# Side-chain swaps in a minibinder for a peptidase M15C domain-containing protein

The target was a peptidase M15C domain-containing protein from Actinomycetes.

Target sequence: MSTSQNGYPALDGRVTGPLPRLRVWRIPGTGRHLALRDGSTGFLLVHLAMWFDRKVEDIDAGVWDEWGYAFRPVRGYVALSNHASGTAMDLNATQHPLGRADTFSPAEEKLILSRVNGFYAGCIRWGGEYRGRPDEMHFEIDRGIGACERKARALLDSPRGRKILAANPGARKVIES

Starting binder sequence: MTFDKFAKSASKLKGDHLDNLYNEMNAILEAIILNSGGAAKKKAERDLEKVKKLYEKYKKEQQ

A model of the two together, with the target as the first chain:
């Protein structure tokens, strides 16, 4: 079984049709959707995307440049991108080109670092923290399913959590399974 | 999620960004086709065909 860089099983369905573990998540308060892994990991990414939209940058502005699932290898490596397991997303990608650092203001960078490293207890990693090539549009799951389930379940009845569940019928059942 | 949303953005995107948008719309529409029936499924099937045709057109124009 192929896995992406964070150890989650890859979803190889591009040649065989839609993937049963992929959910089309609506991001509340926006006109955007993301194809992400169903369950706790997708929930956490959408929860962050709502925060990002409110506190950092409007993800509805301009072209549709938010994307999740993509079955592809990491460039230059045999390992699959975390987009291939549905456990990564890019936000406002045309404003934050691959390999370009300092595409967020210092204040925005501080907000992002505080959010991913504090609030989410390490479940989400920001690509701007990569030691090599920066990937500032990129956010990905960085903990195993147990930690992500604990964090997601703690947020289900939060204000943003309730909005996510209302906008994405059936998602609660998968998370609580 | 509709063809119209894809078309508005695709005309302004090139290279990897156009490919990423196409991949996302394909994944979204295929998931709708799997999980829907009746009019919703048929609309998603039509939108998928339109998305593929427009993507191929823009890829040719960028070569």

All structures and changes in binding were predicted by computer rather than measured at the bench.

## 1. Asparagine in place of Leu13

With asparagine in place of Leu13, in a binder loop, computed binding went down. Leucine had only grazed the target's Val63, Trp64 and Thr94. Asparagine hydrogen-bonded to the Trp64 backbone and lay against target Trp67, but binder His17 lost contact with Thr94, and binder Lys5 came near the target's like-charged Arg32. These side effects may have outweighed the new bond. The starting design remained the parent sequence, the one on which the next mutant was built.

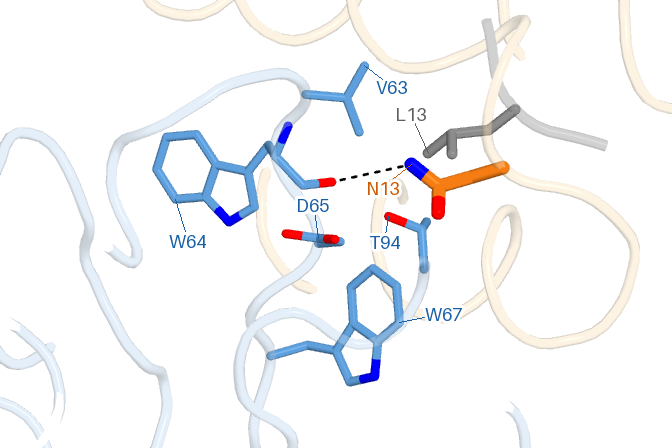
Asparagine (orange) in place of binder Leu13 (gray), with target Val63, Trp64, Asp65, Trp67 and Thr94 in blue. Here and below, any dashes link polar atoms that lie close in one sampled model; the discussion ignores those that don't recur across predictions.

## 2. Glycine in place of Ala31

Glycine in place of Ala31, in the binder's second helix, left predicted binding about the same. Alanine's methyl group had rested on target Val24, whereas glycine only brushed target Val15. The methyl contact apparently contributed little, and the swap was not kept.

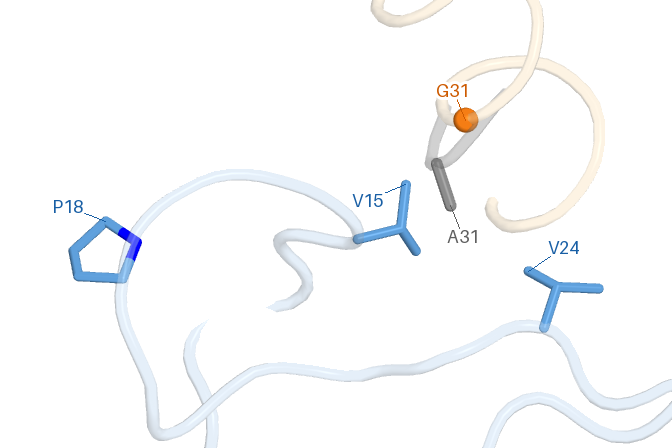
Glycine in place of binder Ala31, with target Val15, Pro18 and Val24.

## 3. Phenylalanine in place of Ser9

Phenylalanine in place of Ser9, in the binder's first helix, had a strongly negative predicted effect. Serine had sat against target Val63 and Trp64 and hydrogen-bonded to the Trp64 backbone. The mutant could not be placed reliably on the target, so its contacts were unknown. Phenylalanine lacks the hydroxyl for that bond and may also have been too bulky. Serine stayed.

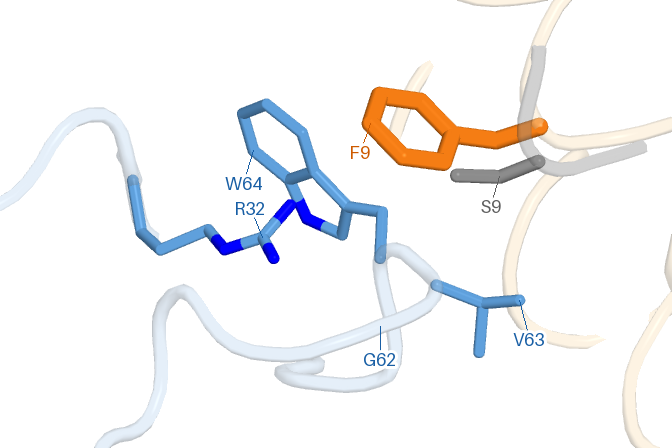
Phenylalanine in place of binder Ser9, with target Arg32, Gly62, Val63 and Trp64.

## 4. Isoleucine in place of Glu30

For isoleucine in place of Glu30, in the binder's second helix, the predicted effect was neutral. Neither side chain made a consistent contact with the target, which probably explained why trading a charge for a hydrocarbon mattered so little. The parent sequence was retained.

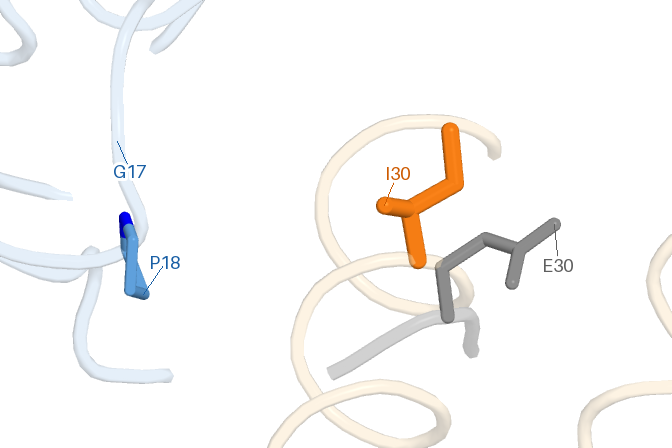
Isoleucine in place of binder Glu30, with target Gly17 and Pro18.

## 5. Methionine in place of Leu13

With methionine in place of Leu13 in the binder loop, computed binding held steady. Where leucine had made only glancing contacts, the flexible methionine settled against target Val63, Asp65 and Trp67. The extra packing brought no evident benefit, and leucine stayed. Together with the asparagine mutant, this suggested a preference for a nonpolar residue here.

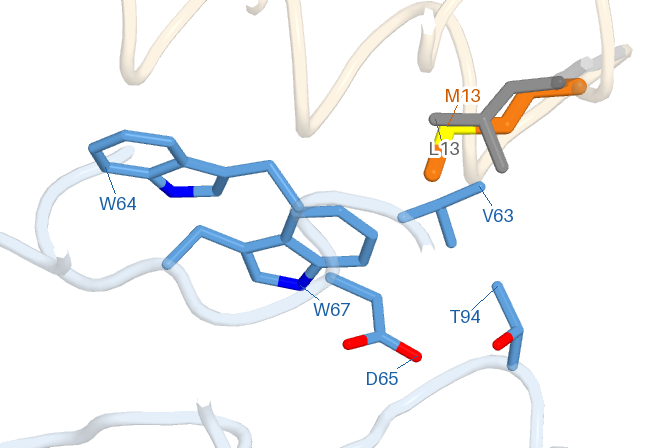
Methionine in place of binder Leu13, with target Val63, Trp64, Asp65, Trp67 and Thr94.

## 6. Glutamine in place of Asn20

Glutamine in place of Asn20, in the binder's second helix, made no appreciable difference to predicted binding. Both residues leaned on target Trp67. Glutamine carries the same amide one carbon farther out, and the site seemed to tolerate the added length. The swap was not carried forward.

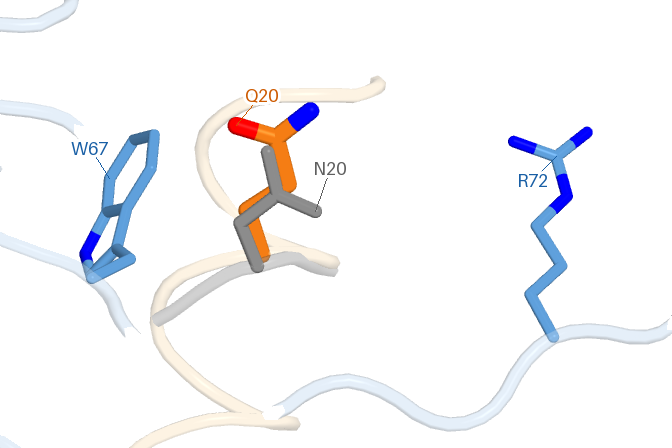
Glutamine in place of binder Asn20, with target Trp67 and Arg72.

## 7. Alanine in place of Met25

With alanine in place of Met25, in the binder's second helix, computed binding went up. Methionine had made no lasting contact with the target, yet the much smaller alanine fitted against target Trp64. Trimming the side chain may have let the indole ring nestle closer to the helix. This mutant became the parent sequence.

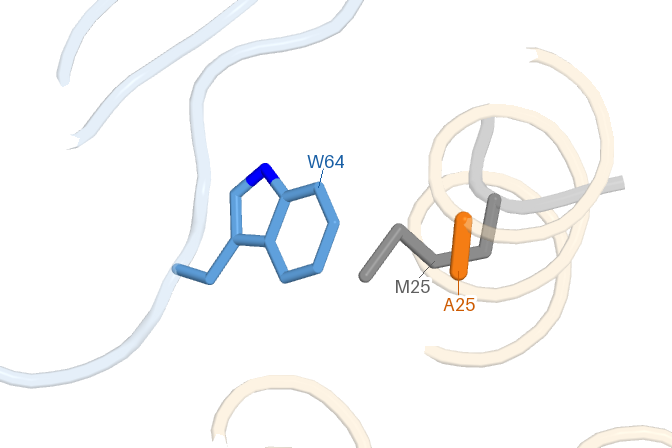
Alanine in place of binder Met25, with target Trp64.

## 8. Glutamate in place of Leu21

Glutamate in place of Leu21, in the binder's second helix, sent computed binding sharply down. Leucine had pressed against target Trp64, while the mutant yielded no trustworthy bound arrangement. A likely reason was the cost of stripping water from a carboxylate to bury it beside an aromatic ring. Leucine was kept.

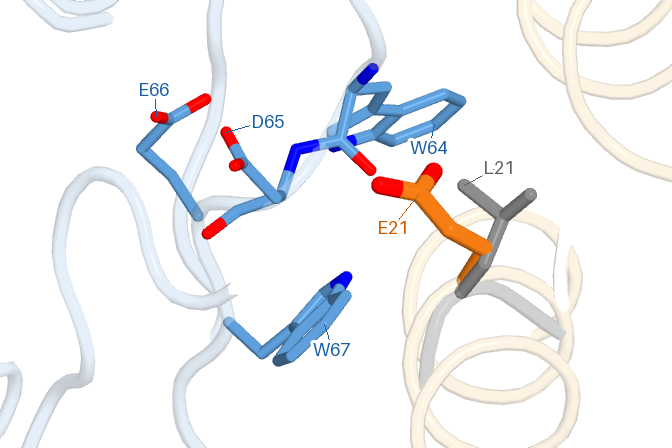
Glutamate in place of binder Leu21, with the mutant overlaid on the parent's pose beside target Trp64, Asp65, Glu66 and Trp67.

## 9. Threonine in place of Asn20

The predicted effect of threonine in place of the binder's Asn20 was strongly negative. Threonine still touched target Trp67, although binder Glu24 lost its contact with target Leu34. That change alone hardly explained so large a drop. Unlike asparagine and glutamine, threonine branches at its beta carbon and has no amide, and either difference could have mattered. The swap was dropped.

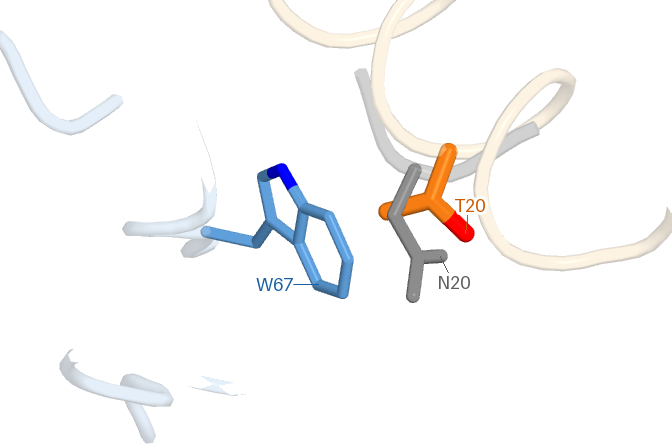
Threonine in place of binder Asn20, with target Trp67.

## 10. Valine in place of Phe6

Valine in place of Phe6, in the binder's first helix, lowered computed binding. Valine made fuller contact with target Trp64 than phenylalanine had, so the contacts did not explain the loss. Perhaps the aromatic ring supported the binder's own fold, or valine suited the helix less well. Phenylalanine remained.

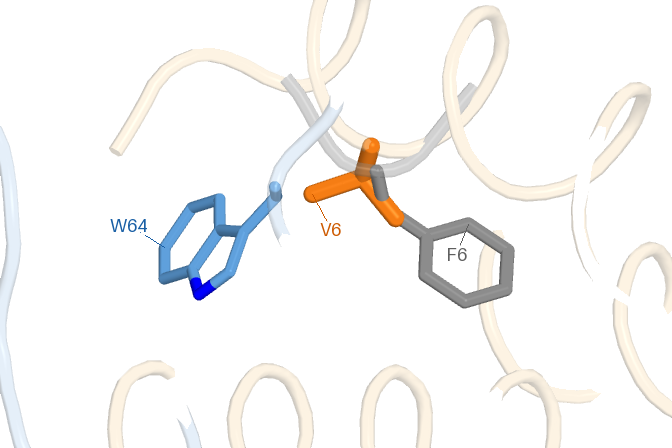
Valine in place of binder Phe6, with target Trp64.

## 11. Tryptophan in place of Glu24

With tryptophan in place of Glu24, in the binder's second helix, computed binding fell steeply. Glutamate had hydrogen-bonded to the target backbone at Ala35 and Gly68 while lying against target Leu34, Trp64 and Trp67. Tryptophan kept only the Trp67 contact, and binder Ala31 came away from target Val24. A carboxylate readily accepts hydrogen bonds from backbone NH groups, an anchoring role the indole presumably could not fill. The parent sequence stood.

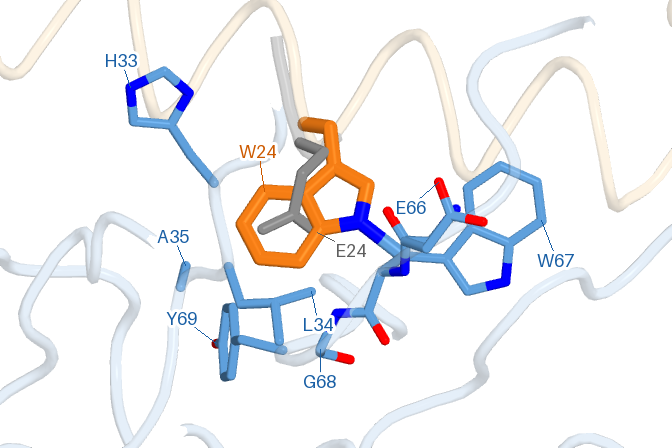
Tryptophan in place of binder Glu24, with target His33, Leu34, Ala35, Glu66, Trp67, Gly68 and Tyr69.

## 12. Alanine in place of Ile32

Alanine in place of Ile32, in the binder's second helix, had a positive predicted effect. Neither residue engaged the target steadily, but binder His17 gained a contact with target Ala93, and binder Glu24 with target Ala35. The benefit was probably indirect: alanine favors helices and may have let this one sit differently. The swap joined Ala25 in the parent sequence.

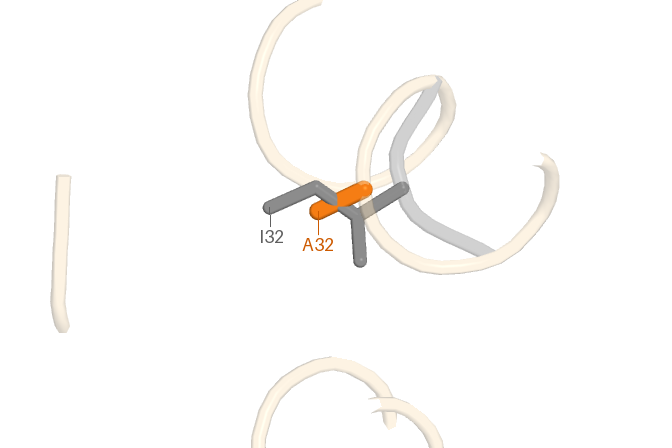
Alanine in place of binder Ile32, with no target residue near enough to be shown.

## 13. Phenylalanine in place of Glu24

Phenylalanine in place of the binder's Glu24 drove computed binding far down. The ring touched target His33, Leu34, Ala35 and Trp64, but the hydrogen bonds to the Ala35 and Gly68 backbone were gone. Binder Ile28 also parted from target Trp64, and binder Ala31 from target Val24. As with tryptophan, aromatic bulk seemed a poor substitute for the polar anchor. Glutamate stayed.

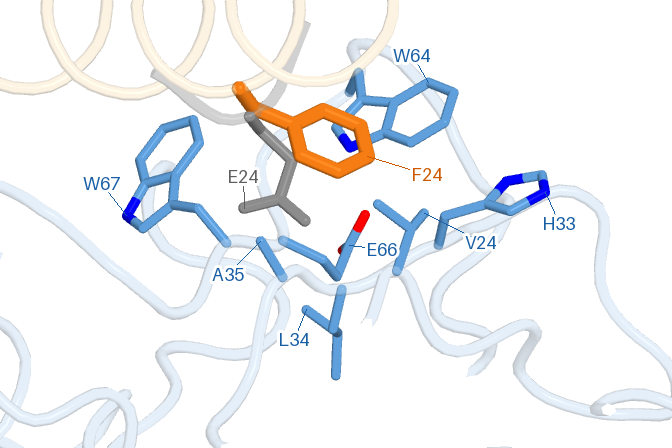
Phenylalanine in place of binder Glu24, with target Val24, His33, Leu34, Ala35, Trp64, Glu66 and Trp67.

## 14. Isoleucine in place of Met1

With isoleucine in place of Met1, at the binder's N-terminus, predicted binding was essentially unchanged. Neither the parent's methionine nor the new isoleucine held a stable target contact. Binder His17 lost touch with target Ala93, at no apparent cost. The swap was set aside.

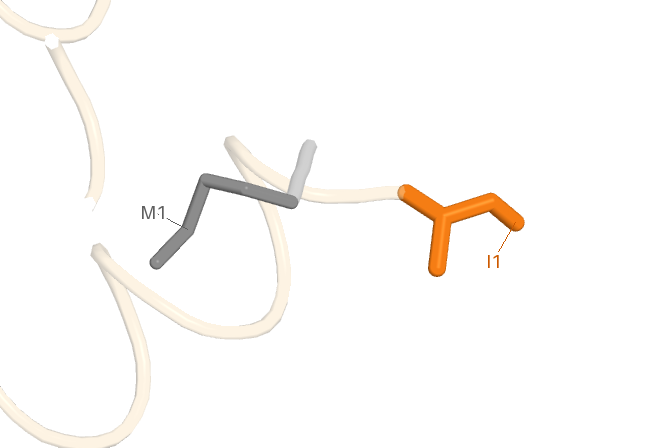
Isoleucine in place of binder Met1, with the parent overlaid on the mutant's pose and no target residue close enough to draw.

## 15. Isoleucine in place of Asn20

Isoleucine in place of the binder's Asn20 had a large negative predicted effect. The position stayed in contact with target Trp67, but binder Leu21 lost its own contact with that ring, and binder His17 left target Ala93. Isoleucine shares threonine's beta branch and lack of an amide, which strengthened the inference that this site preferred an amide with no branching near the backbone. Asparagine was retained.

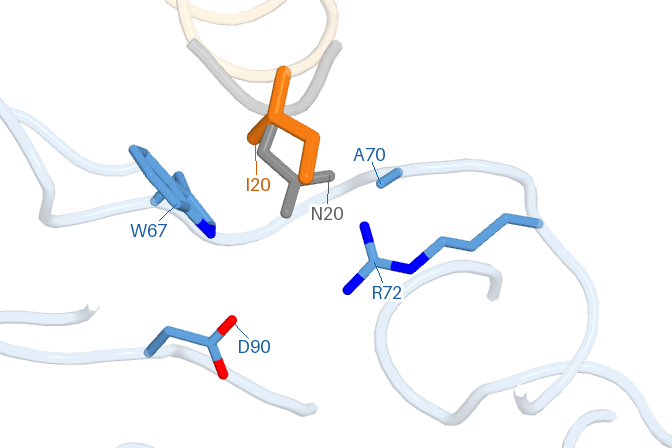
Isoleucine in place of binder Asn20, with target Trp67, Ala70, Arg72 and Asp90.

## 16. Isoleucine in place of Ala27

Isoleucine in place of Ala27, in the binder's second helix, raised computed binding. Alanine had scarcely reached target Val15, Val24 and Ala35, whereas isoleucine packed against target Leu22, Ala35 and Tyr69. Binder Asn23 also gained a hydrogen bond to the Tyr69 backbone. Meanwhile, binder His17 lost target Ala93, and binder Glu24 lost its packing against target Leu34 and Ala35 but kept its hydrogen bonds. Better coverage of a hydrophobic patch, with the added bond, plausibly outweighed those losses. The swap was kept.

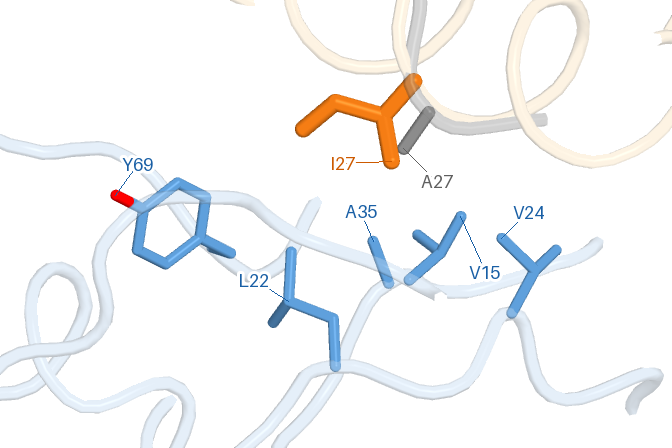
Isoleucine in place of binder Ala27, with target Val15, Leu22, Val24, Ala35 and Tyr69.

## What the predictions favored

The best design combined alanine in place of Met25, isoleucine in place of Ala27 and alanine in place of Ile32. Its predicted binding was far better than that of the starting design, and its interface was modelled with confidence.

Final binder sequence: MTFDKFAKSASKLKGDHLDNLYNEANIILEAAILNSGGAAKKKAERDLEKVKKLYEKYKKEQQ

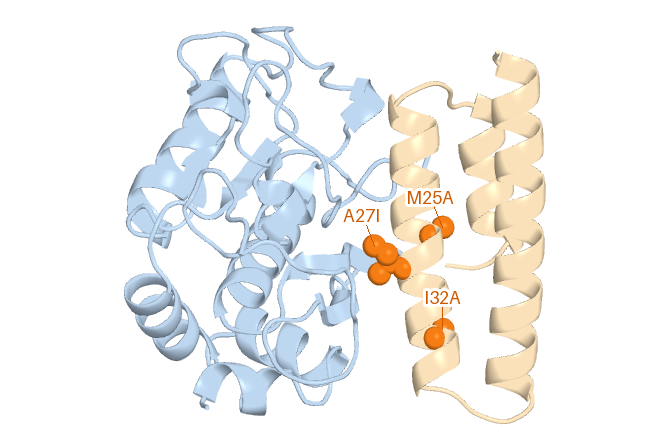
The final complex, with the target in pale blue, the binder in pale orange and the side chains that differ from the start as orange spheres.

The modelled interface centered on the target's Trp64 and Trp67 and nearby backbone groups. The predictions favored binder side chains able to hydrogen-bond to that backbone: a small serine at position 9 and glutamate at 24. At 20 they favored an amide, either asparagine or glutamine, against Trp67; in the final design, Asn20 also hydrogen-bonded to target Arg72.

Around these polar residues, the predictions favored nonpolar ones sized to fit: binder Leu21 against the tryptophans, a small alanine at 25, and a larger isoleucine at 27 reaching target Leu22 and Tyr69. Binder His17 and Ile28 also lined the interface but were never varied. Alanine at 32 and phenylalanine at 6 seemed to help indirectly, while positions 1, 30 and 31 tolerated the swaps tried.

The predictions weighed most heavily against aromatic rings at binder positions 9 and 24, a negative charge at 21 and beta-branched residues at 20, and less heavily against asparagine at 13 and valine at 6.